Engineer: The target is a PBP domain-containing protein from Gammaproteobacteria, possibly just one domain of it. The site is largely helical, and the binder is a nanobody.

Target: MTAVCFLLIPGVVWSTENFIVNSNVSQEISSSELRSIFSMRRRTWQDGSAIHVFVLPDQHPVHKSFCKNALGIFSHRLRKTWNRLVFTGTGQAPIEVDSIEEMRSRVMNTPGAIGYAPLQTKDQKNEE

Starting nanobody: QVQLQESGGGLVQAGGSLRLSCAASGRTDIIAEGGWFRQAPGKEREFVAAVFLDDGDTYNADSVKGRFTISRDNAKNTVSLQMNSLKPEDTAVYYCAALPEDSIRGGPAIYWGQGTQVTVSS

Modelled complex:
């Protein structure tokens, strides 16, 4: 279990962000591994299949919150990490999606995918 | 659109120094990083050094660490590469490069200059 699932602050109602994965991804993901995946340093799951990383735009509030609360880094530092990979030719930036709805759809429909979204409220979770 | 123009290449003896310069024009407000790459005859183009234009933080390829220093001058929209302790293996065409802040889907990921020849004689 990752610490991402338990970022709610008592006494304040917050929307928190958690990583989401395609249904074919069964491995456990530690906080350290999550950082490696979203920094694009880890490119394969334990079974050797490709990881497909989806992100929202840098200025999107959900992206900033996920970076800070789940990854423990500022979003601009994460962008610099990706830029270094692109410039050096040693990796790629994640695939950008325009909305949370697109994030959920792309992750659901892409084997090996990982992304993030706000935790659904109890009303939203009940409907899904 | 961004245009990049290199200058400062030439012939130098081993152990010598050169300073390359790259001037950017056009939509320079969208550039996040400036950098240098090089391509020796018969080899693939390789990364040399880069600088983040917002805070001046830099990083270098291991092969040039301690010998090459990249710097920026945002007021002149220029990025420079100081090359010291040059070796014959540094002989290559050096390309200025610019990475935009936001990648445009289907658009260019990196802007390239025309290249400038650096030749280090033994």
């Amino acid at each position: 279990m990752t610490a991402v699932c338990f970022l709610l602050i008592p006494g304040v109602v917050w929307s928190t962000e958690n990583f989401i994965v395609n249904s074919n991804v069964s491995q456990e993901i530690s906080s350290s591994e999550l950082r490696s995946i979203f920094s694009m340093r880890r490119r394969t799951w334990q079974d050797g299949s490709a990881i497909h990383v989806f992100v929202l735009p840098d200025q999107h509030p959900v992206h900033k919150s996920f970076c800070k609360n789940a990854l423990g880094i500022f979003s601009h530092r994460l962008r610099k990490t990706w830029n270094r990979l692109v410039f050096t030719g040693t990796g790629q930036a994640p695939i950008e999606v325009d909305s949370i709805e697109e994030m959920r759809s792309r992750v659901m429909n892409t084997p090996g995918a990982i992304g993030y979204a706000p935790l659904q409220t109890k009303d939203q979770k009940n409907e899904e | 659109q961004v245009q990049l123009q290199e200058s400062g290449g030439g012939l130098v003896q081993a152990g010598g120094s050169l300073r390359l310069s790259c001037a950017a024009s056009g939509r320079t407000d969208i550039i996040a990083e400036g950098g240098w790459f090089r391509q020796a005859p018969g080899k693939e183009r390789e990364f040399v050094a880069a600088v983040f234009l917002d805070d001046g933080d830099t990083y270098n390829a291991d092969s040039v660490k301690g010998r090459f220093t990249i710097s920026r001058d945002n007021a002149k929209n220029t990025v420079s590469l100081q090359m010291n302790s040059l070796k014959p293996e540094d002989t290559a065409v050096y390309y200025c490069a610019a990475l935009p802040e936001d990648s445009i889907r289907g658009g260019p990921a990196i802007y390239w200059g025309q290249g400038t020849q650096v030749t280090v004689s033994s």

How do they meet?

Analyst: The site spans the target's helical R77, R79, K80, N83, R84, V86, F87 and T88, plus loop residues D58 and E96. Nonpolar binder side chains surround F87, while CDR2 faces K80 and R84. Numbering is sequential along each chain and follows no antibody scheme. Every structure and outcome here is computed rather than measured.

Engineer: What does the binder mutation D57E in CDR2 do?

Analyst: It is predicted to be beneficial and is kept. The aspartate has no stable partner, whereas glutamate forms a salt bridge with target R77. Its extra methylene probably brings the same charge within reach.

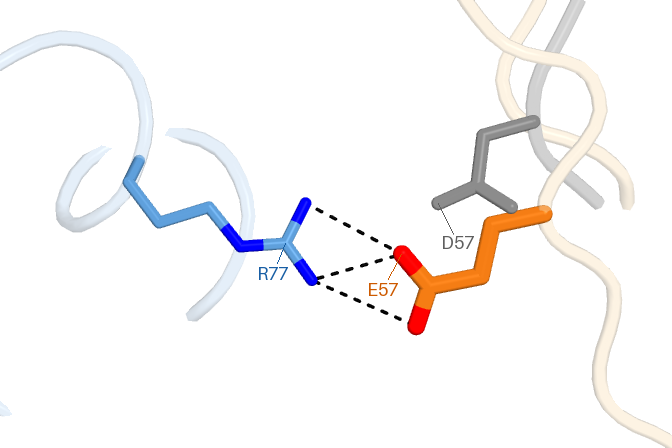
D57E beside target R77, with the old side chain in gray, the new one in orange and the target in blue. Dashes in these pictures mark polar contacts in a single prediction; the text counts only contacts that most of the models share.

Engineer: And Y59F in CDR2 with A98G in CDR3?

Analyst: Computed binding drops sharply. Beforehand, Y59 rests against target R84 and T88, and A98 grazes target F87. The variant cannot be placed reliably. Losing the tyrosine hydroxyl or loosening the backbone with glycine could each be responsible.

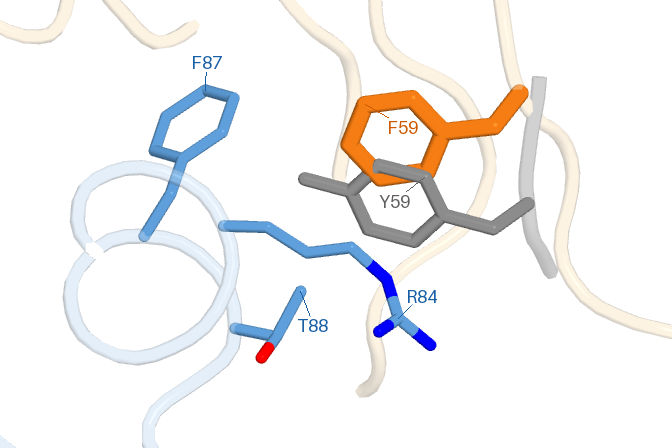
Y59F with target R84, F87 and T88.

Engineer: What about R105T in CDR3?

Analyst: The calculation disfavors it. Arginine pairs with target D98, and the short, neutral threonine cannot replace that salt bridge. This may explain the loss, though the variant's own placement is uncertain.

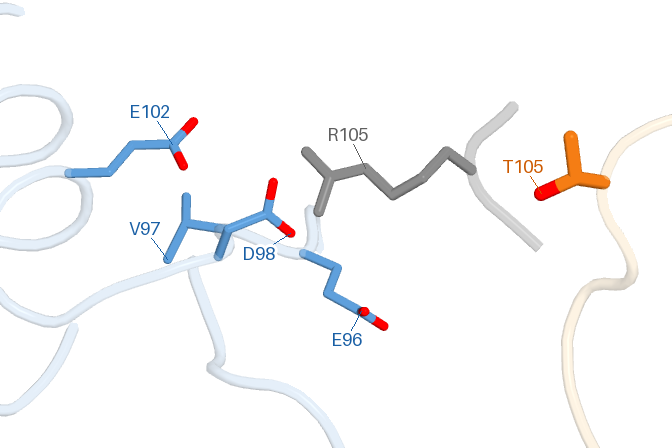
R105T overlaid on the earlier design's pose, with target E96, V97, D98 and E102.

Engineer: How does D54N in CDR2 fare?

Analyst: It is predicted to be roughly neutral, so D54 stays. The uncharged amide gives up a salt bridge to target K80, but binder E57 gains one with that lysine, which plausibly compensates.

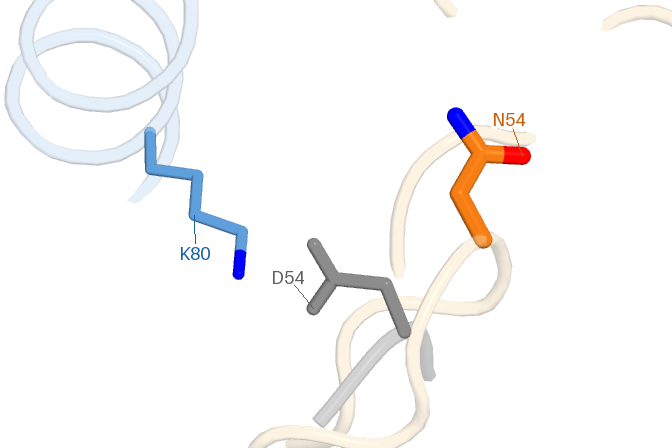
D54N with target K80.

Engineer: Suppose G34M in CDR1 accompanies D102H in CDR3.

Analyst: The pair is computed to be favorable and joins D57E in the best design so far. Position 34 only brushes target F87 with either side chain. D102 has no persistent contact at this stage, while histidine lightly touches target D58. Removing an acid that lay near D58 in the starting model may ease repulsion, but neither mutation can be credited alone.

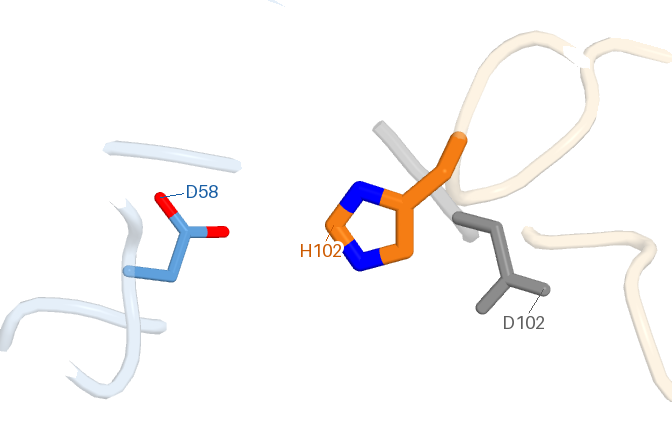
D102H with target D58.

Engineer: What happens with D55G in CDR2?

Analyst: It is predicted to be strongly deleterious. Glycine removes a salt bridge to target K80, and no dependable arrangement emerges. Although D54 and D55 share that partner, D55 may matter more, or glycine may make the loop too flexible.

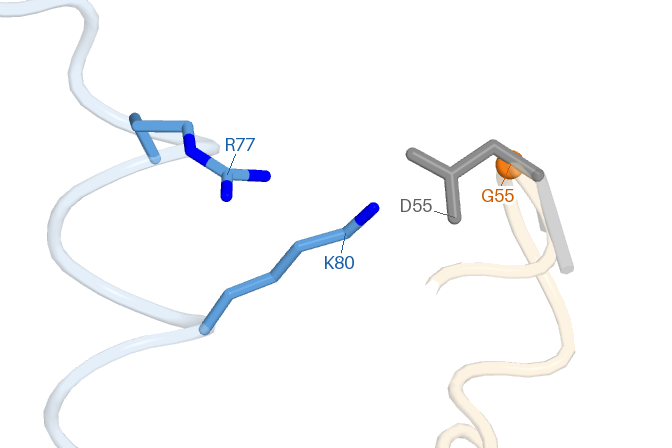
D55G superposed on the earlier design's pose, with target R77 and K80.

Engineer: And D54E with Y59Q, both in CDR2?

Analyst: This variant is far inferior by the score. It lengthens the acid paired with target K80 and removes the ring lying against target R84. Either could spoil the fit, and the model is too uncertain to show new contacts.

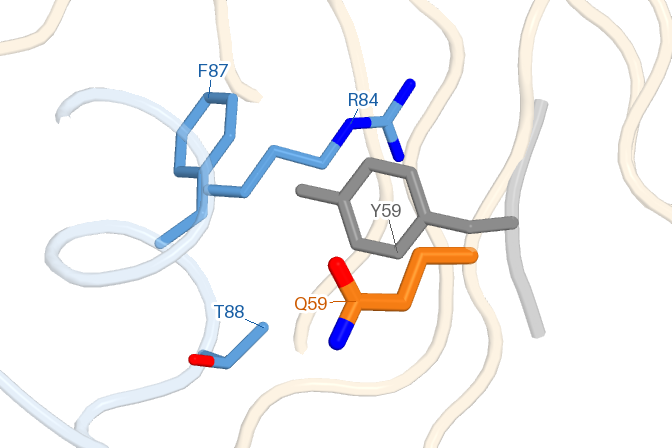
Y59Q with target R84, F87 and T88.

Engineer: What if Y59Q comes with E57D instead?

Analyst: Computed binding again goes down steeply. The shortened acid trades target R77 for a salt bridge and a backbone hydrogen bond with target R84. Q59 still lies against R84, binder E33 and F52 now lean on it, and E33 adds a salt bridge there. These gains apparently cannot replace what E57 and Y59 provide together.

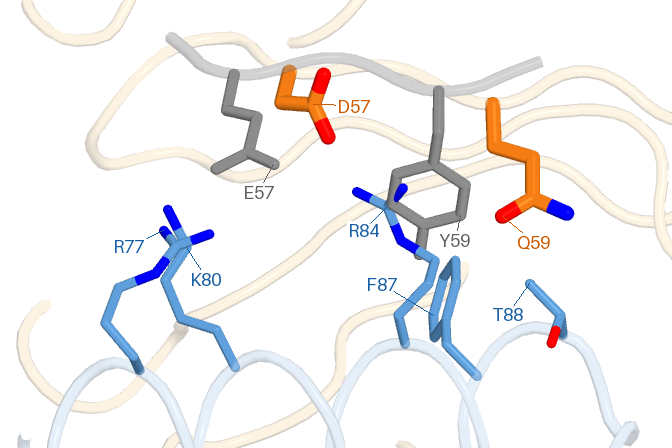
Y59Q and E57D with target R77, K80, R84, F87 and T88.

Engineer: How about F52N in CDR2?

Analyst: The calculation heavily disfavors it. Phenylalanine lies against target K80, and with asparagine the binder has no well-defined position. Lysine has a long hydrocarbon stem, which a broad ring probably covers better than a small polar amide does.

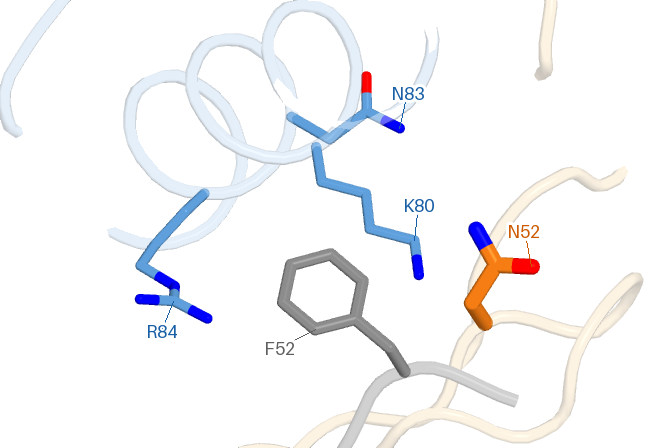
F52N with target K80, N83 and R84.

Engineer: What does I110D do in CDR3?

Analyst: It is computed to be very unfavorable. Isoleucine nestles against target F87, while aspartate makes no lasting contact. Binder F47 and A109 gain contact with F87, but a charge is likely a poor substitute in this nonpolar cluster.

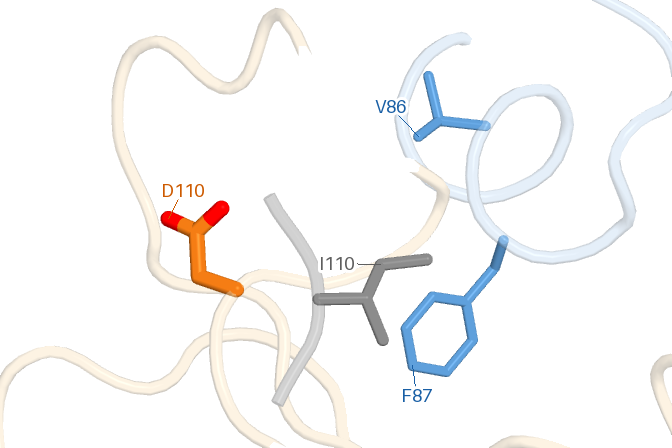
I110D with target V86 and F87.

Engineer: And L99Y with I110V in the same loop?

Analyst: Together they are much inferior by the score. Tyrosine keeps leucine's contacts with target N83 and F87 and adds V86, while the smaller valine only skims F87. A looser fit at 110 or excess bulk at 99 could be the cause.

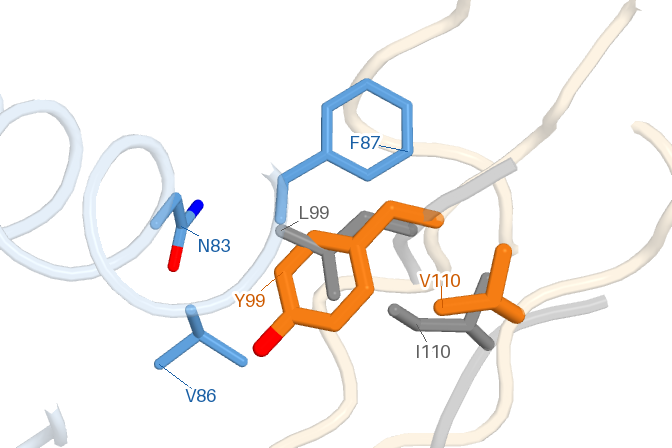
L99Y and I110V with target N83, V86 and F87.

Engineer: What about G106S, also in CDR3?

Analyst: Computed binding goes up greatly, making this the best design so far. Neither glycine nor serine holds a contact with the target. Elsewhere, binder H102 now rests on target R79 and hydrogen-bonds to it, and binder F47 meets target F87. Serine allows fewer backbone shapes than glycine, so it may act indirectly by settling the loop.

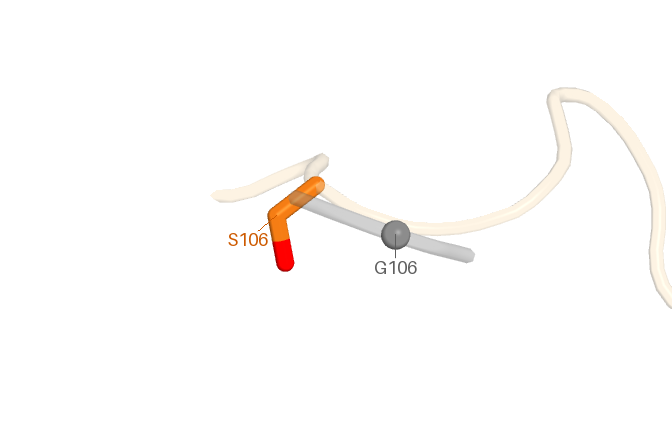
G106S with the old binder overlaid on the new pose and no target residue close enough to draw.

Engineer: How do A32N and G35I in CDR1 fare?

Analyst: They are predicted to be highly deleterious as a pair. A32 just reaches target N83, and G35 just reaches target F87. Larger side chains might crowd these spots, but the variant yields no trustworthy geometry to confirm that.

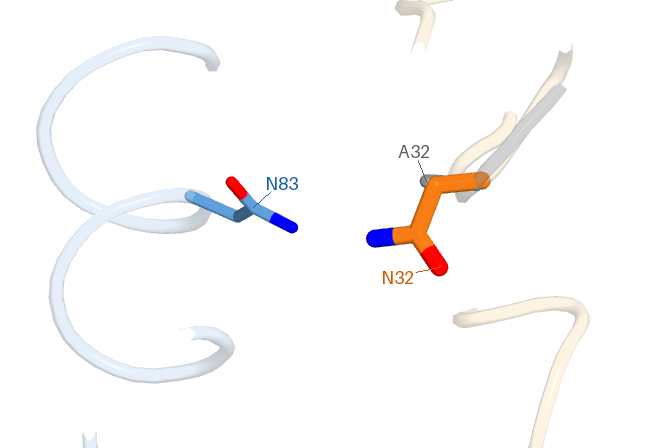
A32N placed onto the earlier design's pose, with target N83.

Engineer: And F52W in CDR2 with A97R in CDR3?

Analyst: The combination is strongly disfavored by the calculation. Tryptophan retains contact with target K80 and adds N83. Arginine touches target F87 as alanine does and also hydrogen-bonds to its backbone, but binder I110 loses F87. The added bulk may disturb that cluster, though the two effects cannot be separated.

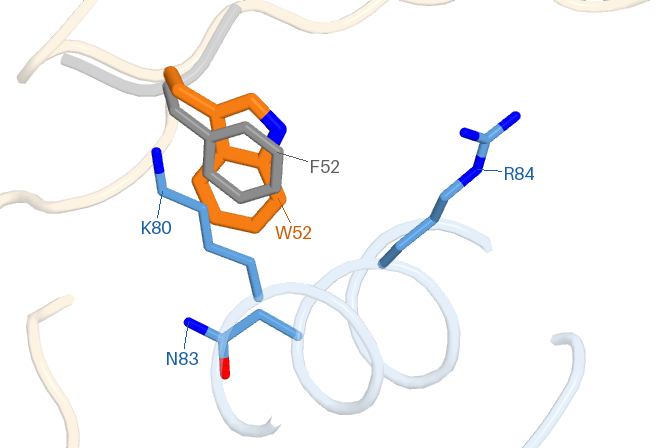
F52W with target K80, N83 and R84.

Engineer: What follows from D54M with E57H in CDR2?

Analyst: Computed binding falls a long way. Their salt bridges to target K80 and R77 disappear: methionine finds no regular partner and histidine only grazes K80. Binder F47 also leaves target F87. Unlike in D54N, no acid remains at 57 to compensate, which may explain the difference.

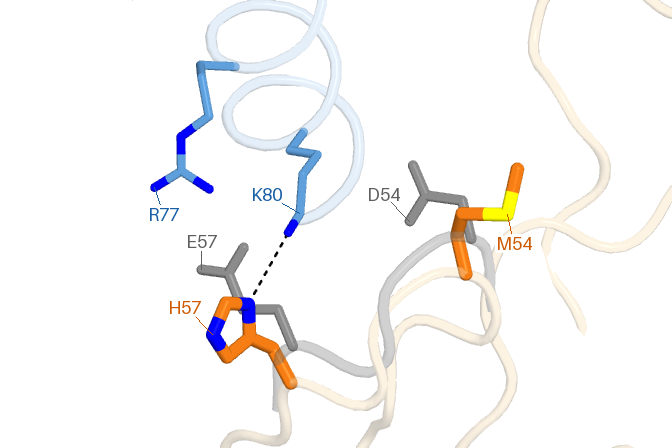
E57H and D54M with target R77 and K80.

Engineer: And E33I in CDR1?

Analyst: It is computed to be unfavorable and is not kept. Isoleucine preserves glutamate's contact with target F87 and adds N83, while binder F52 gains target R84. However, binder H102 loses its packing against target R79 and its hydrogen bonds to R79 and E96, which may outweigh those gains.

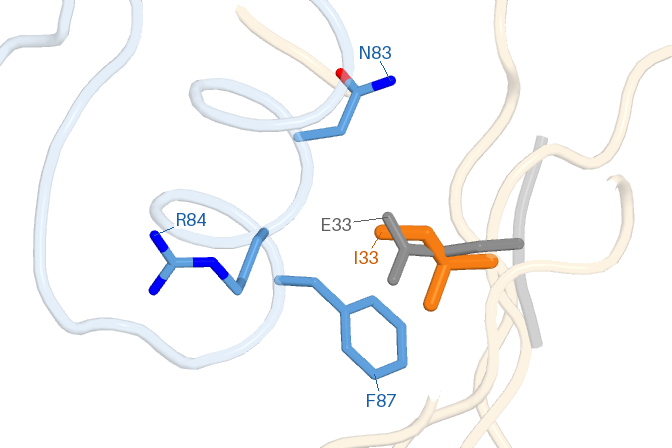
E33I with target N83, R84 and F87.

Engineer: Which design is best overall?

Analyst: The one carrying G34M, D57E, D102H and G106S. It is far superior to the start by the score, and its interface is predicted with confidence.

Final nanobody: QVQLQESGGGLVQAGGSLRLSCAASGRTDIIAEMGWFRQAPGKEREFVAAVFLDDGETYNADSVKGRFTISRDNAKNTVSLQMNSLKPEDTAVYYCAALPEHSIRSGPAIYWGQGTQVTVSS

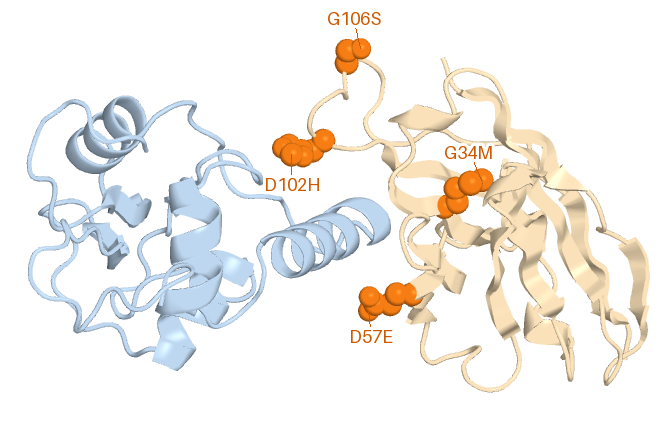
The whole final complex, with the target in pale blue, the binder in pale orange and the side chains that differ from the start as orange spheres.

Engineer: So what does this target want from a binder?

Analyst: The predictions favor a snug, mostly nonpolar pocket around target F87, built from binder E33, A50, A97, L99 and I110 with framework F37 and F47. For the target's basic patch, they favor acids and rings in CDR2: glutamate at 57 to reach R77, aspartates at 54 and 55 and phenylalanine at 52 for K80, and tyrosine at 59 against R84 and T88. Position 54 tolerates asparagine with E57 present. In CDR3, they favor serine at 106 and histidine at 102, which engages target R79 and E96. They also prefer arginine to threonine at 105, although its salt bridge is not among the final contacts.

The calculations argue against an acid at 110, glycine at 55, asparagine at 52 and isoleucine at 33. Replacing Y59 or enlarging binder residues 32, 35, 97 or 99 also looks risky, though that evidence comes only from paired mutations. Extra contacts alone are a poor guide, since several variants gain them while computed binding goes down.